# Designing a minibinder against RimM

The target is the ribosome maturation factor RimM from Betaproteobacteria.

Target sequence: MSAENNSTTQLVPMGKVGRPYGLTGAVHLYPYSQDAQTLLKSKTLLIGAVTFDVTRSRRHGDSIVAQLVGVDSPEAAAKLTNKEVLVDRALFAALPDGEYYWLDLIGLTCTNGDRVFGEISEIFESGAHPILRVKQASGVDELIPFVDAIVRSVSLAERRVDVDWEGLE

Starting binder, 84 residues: MLSPEEQLRRLSRRYARALRRGKDTELYEHAIRRVRLYIRRGRSAAAVAAVVDPFDRAAARSSRRLFDPRYRLAQLGRPVRPAR

A model of the two together, with the target as the first chain:
């Protein structure tokens, strides 16, 4: 994951290239996430510092099989094996209102009105009840349930999550 | 519904069990501190339960994954929404 020096460009590691598939230069892609929709739907991938357009991709067992422009033989495909696959954040599909990518929530400032708790560093999964870990200047983390009753708003533009939460401090 | 004090005793037992088993106790510690705060402030049993339930569920399920770098990579593109 590149540190963003330019706020308009963010490359997200989404998986790794496996072995060649078939005789036409297709490759296996092994997504990091079981819900691999972003990787499956991506039309442009960055692999080994080179951008590849995707002509076709489909699920194949635990992998995705992708045909890449300019990768026309098993030998060419083999040169990509074990390289990381990155996707430009700007190409991610839009989510329904009220849903957010995990990567977009990390680093947001968590507030209760004018009170600042700090930045979100982690999200714990508990089935239906995510919990935000918020790093505070005190060194004592605040743990805040990510639930409708507590979360007033999420603003990616302002980089802020506003919550109805009484801090322990 | 259990009283706030009964809820605290139940959390304390679960904390003690986690400690004996060498499990991560952080979520139980936070829940206990928050329930104690709520008791001091006279908050209702319902308000206490609303805080306790998310922490208790999370503590039961997920301590190993907090430190696995592959878990973080698997999360990057995952949608997250506030629970109802």
């Amino acid at each position: 994951m590149s540190a963003e020096n330019n706020s308009t460009t963010q490359l997200v590691p989404m998986g790794k290239v496996g072995r060649p598939y078939g005789l036409t230069g297709a490759v296996h892609l092994y997504p990091y996430s079981q819900d691999a929709q972003t990787l499956l739907k991506s039309k442009t991938l960055l692999i080994g510092a080179v951008t590849f357009d995707v002509t076709r991709s489909r699920r194949h067992g635990d992998s995705i099989v992708a045909q890449l422009v300019g990768v026309d033989s098993p030998e060419a495909a083999a040169k990509l094996t074990n390289k990381e696959v990155l996707v430009d954040r700007a190409l991610f599909a839009a989510l329904p209102d009220g849903e957010y990518y995990w990567l977009d929530l990390i680093g947001l400032t968590c507030t209760n009105g004018d009170r600042v708790f700090g930045e979100i560093s982690e999200i714990f999964e508990s089935g239906a009840h995510p919990i935000l870990r918020v790093k505070q200047a005190s060194g004592v983390d605040e743990l805040i349930p990510f639930v409708d009753a507590i979360v007033r708003s999420v603003s990616l533009a302002e980089r802020r999550v506003d919550v109805d939460w009484e801090g322990l401090e | 519904m259990l009283s706030p004090e009964e809820q605290l005793r139940r959390l304390s037992r679960r904390y003690a069990r986690a400690l004996r088993r060498g499990k991560d106790t952080e979520l139980y510690e936070h829940a206990i501190r928050r329930v104690r705060l709520y008791i001091r402030r006279g908050r209702s049993a319902a308000a206490v339960a609303a805080v306790v339930d998310p922490f208790d569920r999370a503590a039961a399920r997920s301590s190993r994954r907090l430190f696995d770098p592959r878990y973080r990579l698997a999360q990057l593109g995952r949608p997250v929404r506030p629970a109802r």

Every structure and every effect on binding described here is a computed prediction, not a measurement.

## 1. What happens with lysine at 34 and alanine at 76?

R34K and L76A are predicted to be tolerated, and the starting design remains the template, the design on which further substitutions are made. In binder helix 2, lysine does what arginine did, including forming a salt bridge with target E142. In the binder's tail loop, A76 gives up leucine's packing against target V12, P13 and W102 but holds on to L103, backbone hydrogen bond included.

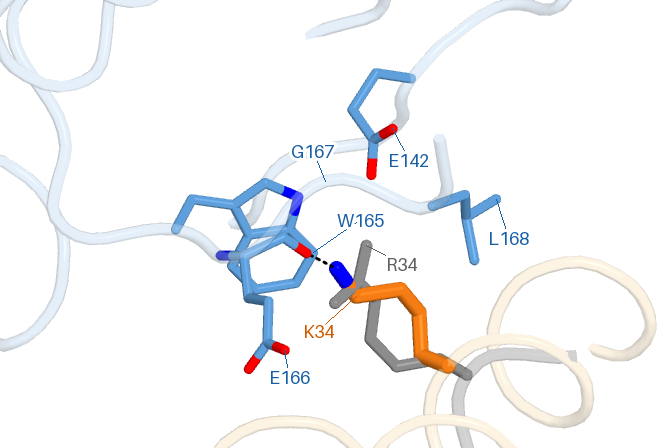
R34K near target E142, W165, E166 and L168, with the old side chain gray, the new one orange and the target blue. Each close-up shows one of several predicted models, with close polar atoms joined by dashes; the text follows the consensus of the predictions, so the two can differ.

## 2. How do phenylalanine at 37 and leucine at 65 compare?

With L37F and R65L, the design ranks about the same, so neither is kept. The larger ring at 37, in helix 2, still lies against target E166 and now reaches L168. Loop residue 65 goes from no consistent contact to grazing target E125.

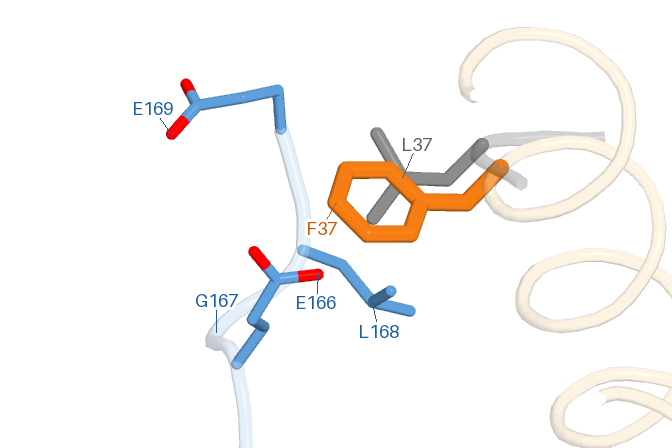
L37F beside target residues E166 to E169.

## 3. What do leucine at 79 and asparagine at 84 do to the tail?

P79L and R84N are predicted to destabilize the complex and are dropped. The proline rested on target L95 and the arginine brushed D148, whereas neither replacement finds a lasting partner. The binder also shifts, and its L76 loses the backbone hydrogen bond to target L103. The tail seems to sit less well, though either substitution could be responsible.

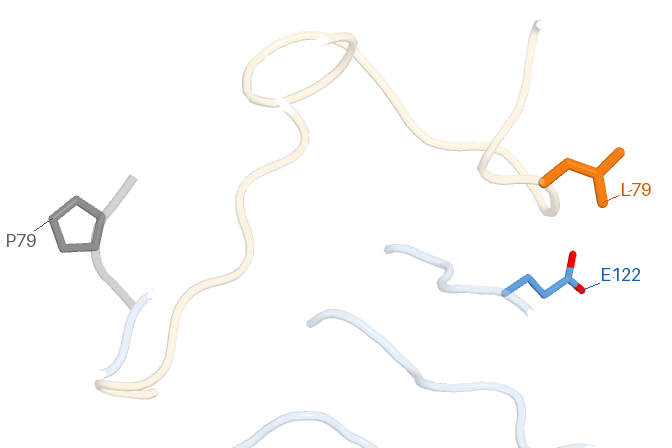
P79L near target E122, with the old binder laid onto the new pose.

## 4. How does helix 2 respond to tyrosine at 30 and glutamine at 34?

H30Y with R34Q ranks better and becomes the template. Histidine only packed against target L143. Tyrosine lies against E142, L143, W165 and L168, and hydrogen-bonds to E142, W165 and the backbone of L143. Its nonpolar ring and hydroxyl tip plausibly suit this mixed surface.

Q34 stays against target W165 and L168 but loses the salt bridge to E142 and the hydrogen bond to the E166 backbone. The tyrosine is the tempting explanation for the gain, but it is not tested alone.

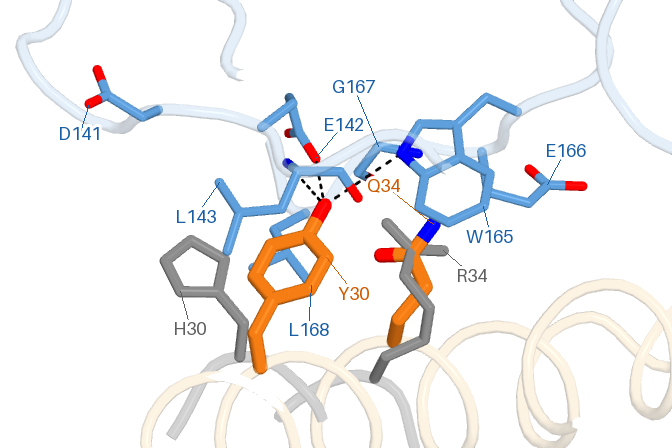
H30Y and R34Q among target E142, L143, W165, E166 and L168.

## 5. What is the effect of glycine at 33 and leucine at 84?

The pair R33G and R84L is predicted to be damaging, and the template stands. R33 leaned on target L168, which glycine hardly reaches, and glycine's flexibility may also weaken helix 2. At the binder's tip, leucine skims target H129 and D148 just as arginine did. The contacts point toward position 33 without proving it.

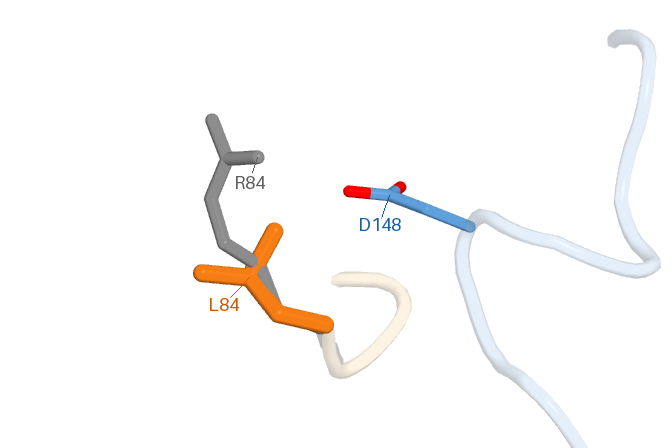
R84L next to target D148.

## 6. What about tyrosine at 33 and lysine at 67?

R33Y and F67K leave the ranking essentially unchanged and are not adopted. Tyrosine takes over the packing on target L168, suggesting that position 33 can do its job without a charge. In the loop after helix 3, K67 loses phenylalanine's contact with target R133, at no evident net cost.

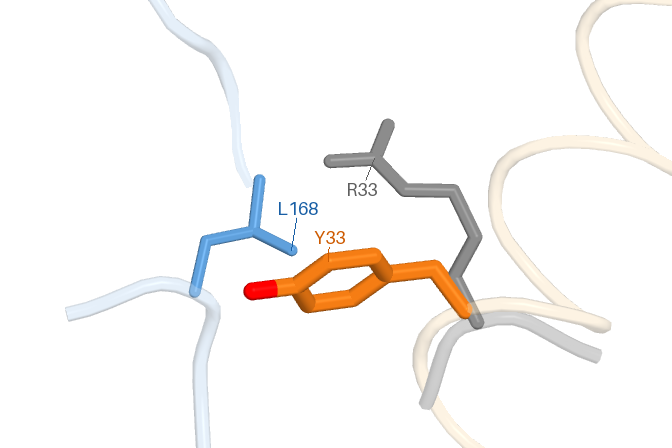
R33Y beside target L168.

## 7. How does the design fare with leucine at 75 and alanine at 82?

Q75L with P82A ranks worse and is set aside. In helix 4, L75 keeps glutamine's contact with target W102 and adds E125, while binder Y71 comes off W102. In the tail, A82 touches the same target F146, V147 and D148 as proline. These contacts do not readily explain the decline, although losing proline's rigidity could contribute.

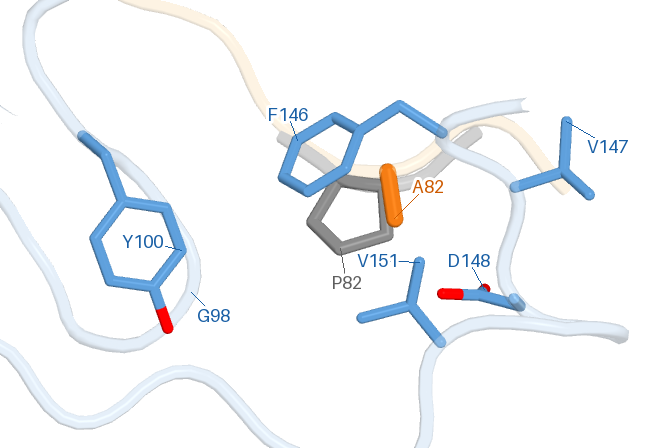
P82A with target Y100, F146, V147, D148 and V151.

## 8. What do glutamine at 76 and serine at 83 change?

L76Q and A83S are predicted to be tolerated, leaving the template as it is. Q76 still touches target V12 and L103 but loses P13 and the backbone hydrogen bond to L103. S83 swaps packing on target H129 for a hydrogen bond to it, and keeps its backbone bonds to F146 and D148. Both tail positions appear to accept a polar side chain.

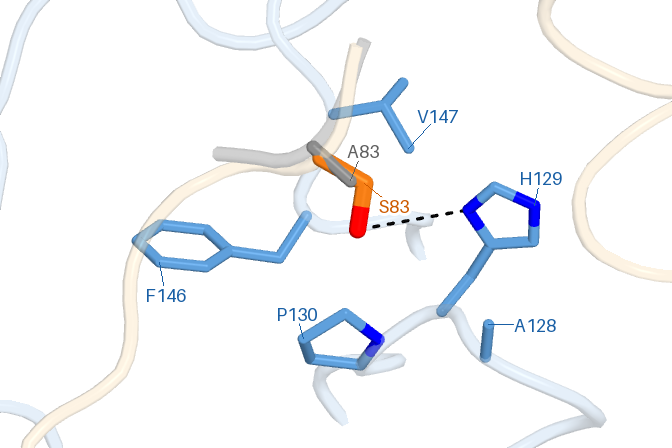
A83S among target H129, P130, F146 and V147.

## 9. What follows from aspartate at 37 and tyrosine at 43?

L37D and R43Y rank far worse and are discarded. The variant cannot be placed on the target with confidence, so only the old contacts offer clues. L37 lay against target E166, and loop residue R43 formed salt bridges with D164 and E166. Adding a negative charge beside this acidic patch while removing a positive one is a likely cause.

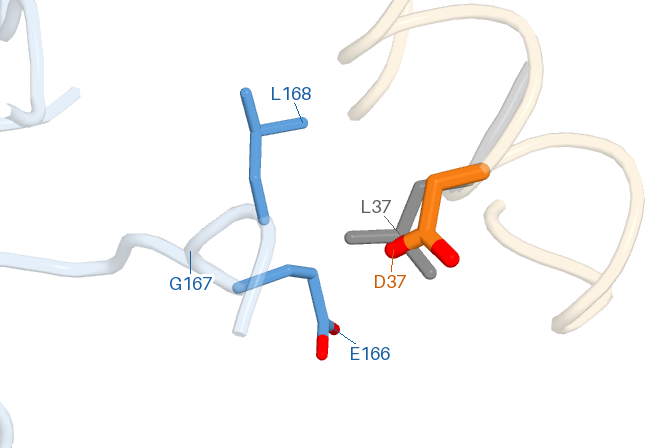
L37D near target E166, G167 and L168, with the variant laid onto the earlier design's pose.

## 10. How do methionine at 66 and isoleucine at 76 behave?

The predicted stability of the complex hardly moves with L66M and L76I, and neither is carried forward. Both exchange one hydrophobic loop residue for another. M66 rests on target F124 as leucine did. I76 retains target V12, L103 and the backbone hydrogen bond, trading P13 for W102.

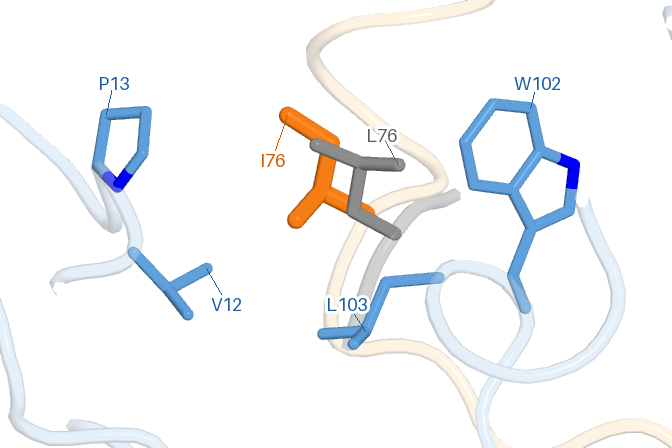
L76I with target V12, P13, W102 and L103.

## 11. How does helix 3 take aromatic residues at 57 and 58?

R57Y and A58W are predicted to destabilize the complex, so the template is retained. Arginine packed against target H129, whereas tyrosine merely brushes S126. Alanine only grazed target S126 and I131, and tryptophan presses on both, plus F124 and E125. The wider contact brings no net benefit, perhaps because the ring crowds the site or because the H129 contact matters more.

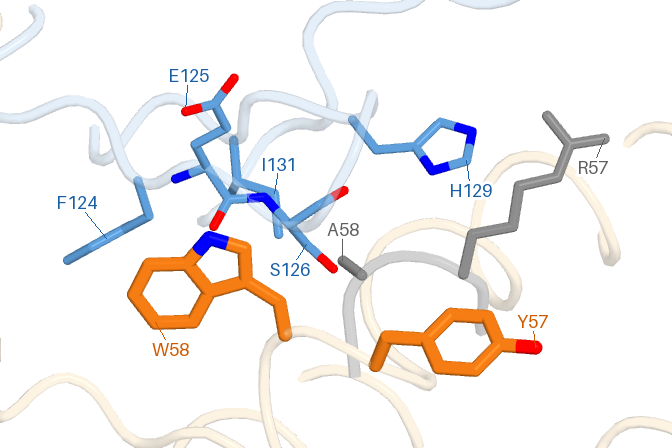
A58W and R57Y near target F124, E125, S126, H129 and I131.

## 12. Where do histidine at 30 and glutamine at 78 lead?

Y30H with R78Q ranks far worse and is rejected. Histidine still packs on target E142, L143 and L168, but no longer hydrogen-bonds to E142 or touches W165. In the tail, Q78 keeps its backbone bond to target W102 and gains a hydrogen bond to S33, but loses the salt bridge with E125. Losing polar anchors at separate sites may explain the size of the drop.

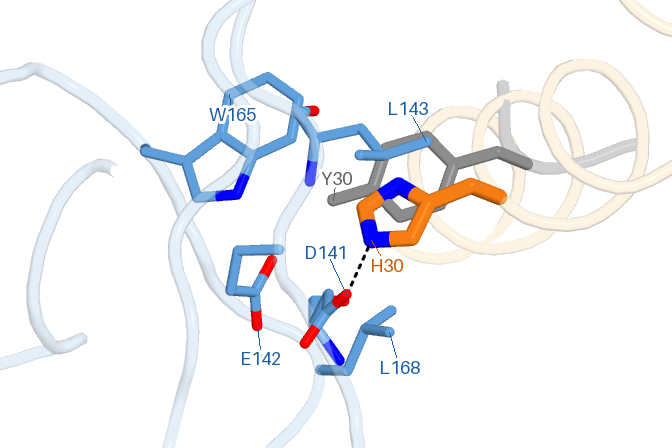
Y30H among target E142, L143, W165 and L168.

## 13. What comes of methionine at 7 and phenylalanine at 54?

Q7M and P54F are predicted to stabilize the complex, and both enter the template. Position 7, in helix 1, has no consistent contact with the target before or after. In helix 3, F54 keeps proline's contacts with target H129 and P145 and extends to I131 and V147. Filling this largely hydrophobic patch is the likelier source of the gain, though an indirect effect of M7 cannot be excluded.

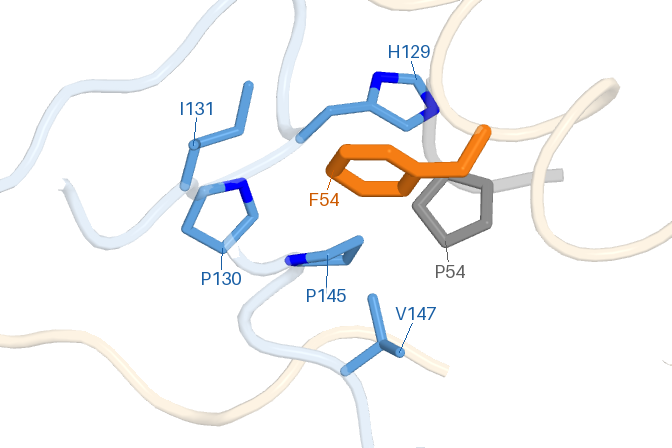
P54F with target H129, P130, I131, P145 and V147.

## 14. What if positions 30 and 54 return to their starting residues?

Together, Y30H and F54P rank worse, so the template keeps its tyrosine and phenylalanine. H30 is left touching only target L143. P54 gains a backbone hydrogen bond to target S126 but lets go of I131 and V147. This supports the value of the two larger rings as a pair, without showing what each contributes.

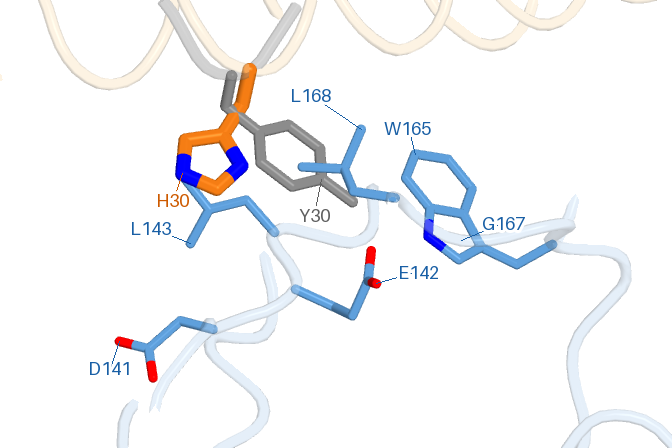
Y30H near target E142, L143, W165 and L168.

## 15. What does methionine do at both 66 and 79?

L66M and P79M are predicted to be roughly neutral and are not kept. M66 again matches leucine on target F124. M79 holds proline's contact with target L95 and adds D35, E99 and Y101, while binder L73 and L76 lose packing around target V12, P13 and Y32. The gains and losses may cancel. Proline itself seems dispensable at 79, so its removal alone probably does not explain trial 3.

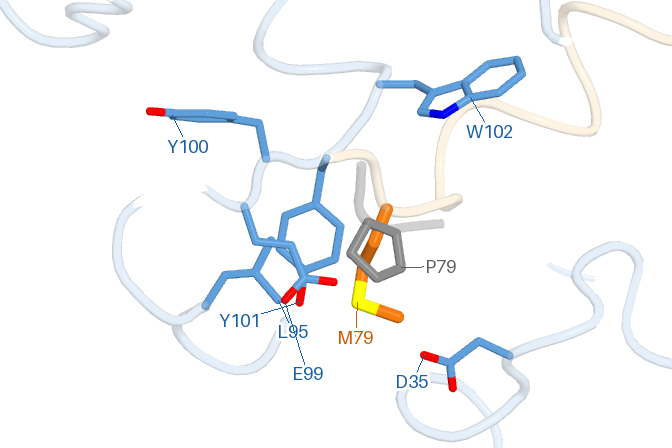
P79M among target D35, L95, E99 and Y101.

## 16. How does the interface respond to lysine at 54 and phenylalanine at 73?

F54K and L73F are predicted to be severely damaging, and the template stays. No reliable placement emerges for the variant. F54 lay against target H129, I131, P145 and V147, where burying a charge would probably be costly. L73, in helix 4, sat on target P13 and Y32, and a larger ring might fit poorly there. Either or both could be at fault.

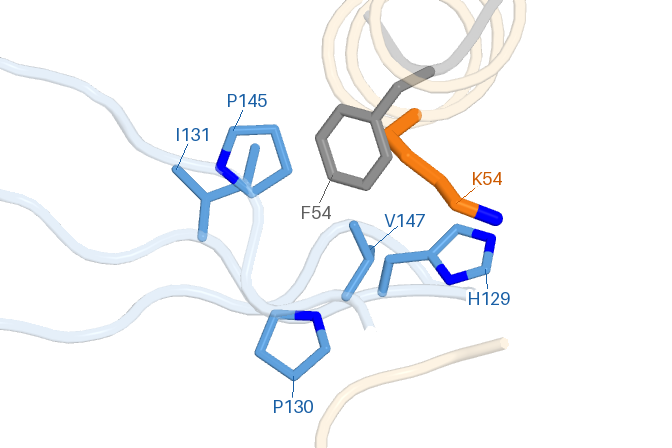
F54K with target H129, I131, P145 and V147.

## 17. What is the effect of valine at 62 and asparagine at 75?

S62V with Q75N is predicted to be advantageous and becomes the template. Loop residue 62 makes a backbone hydrogen bond to target S126 both before and after, and N75 packs on target W102 as glutamine did. The new contacts arise elsewhere, with binder L66 reaching target S126 and binder Y71 settling on W102. The region may be seated better, but the substituted residues' own contacts do not explain the gain.

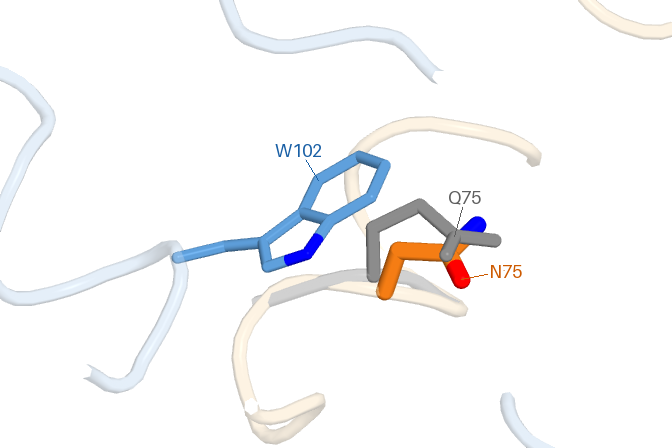
Q75N beside target W102.

## What RimM wants from a binder

The design from trial 17 is the best overall and ranks far better than the start. It carries Q7M, H30Y, R34Q, P54F, S62V and Q75N.

Final sequence: MLSPEEMLRRLSRRYARALRRGKDTELYEYAIRQVRLYIRRGRSAAAVAAVVDFFDRAAARVSRRLFDPRYRLANLGRPVRPAR

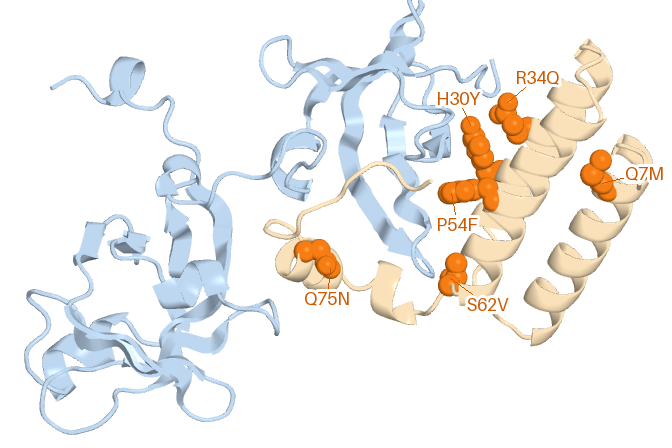
The whole final complex, with the target pale blue, the binder pale orange and the side chains that differ from the start as orange spheres.

Because substitutions come in pairs, lessons about single positions are inferences. At the core, the predictions favor two aromatic binder residues: tyrosine at 30, packing and hydrogen-bonding around target E142, L143, W165 and L168, and phenylalanine at 54, covering target H129, I131, P145 and V147.

Along helix 2, they favor side chains at 33 and 37 large enough to pack near target L168. Position 34 can do without its positive charge when tyrosine is at 30, while binder R41 and R43 supply salt bridges to the acidic target E166.

The tail attaches largely through its backbone, with binder residues 76, 78, 80 and 83 bonding to target L103, W102, Y100, F146 and D148. Position 76 accepts varied side chains, but R78, which pairs with target E125, and P82 look worth keeping. Valine at 62 with asparagine at 75 is also favored, for less obvious reasons.

The predictions disfavor designs that put a charge at 54 or an acid near target E166, strip 33 down to glycine, or bring bulky rings to 57 and 58. Extra contact alone is no guarantee, since several larger side chains touch more of RimM without improving predicted binding.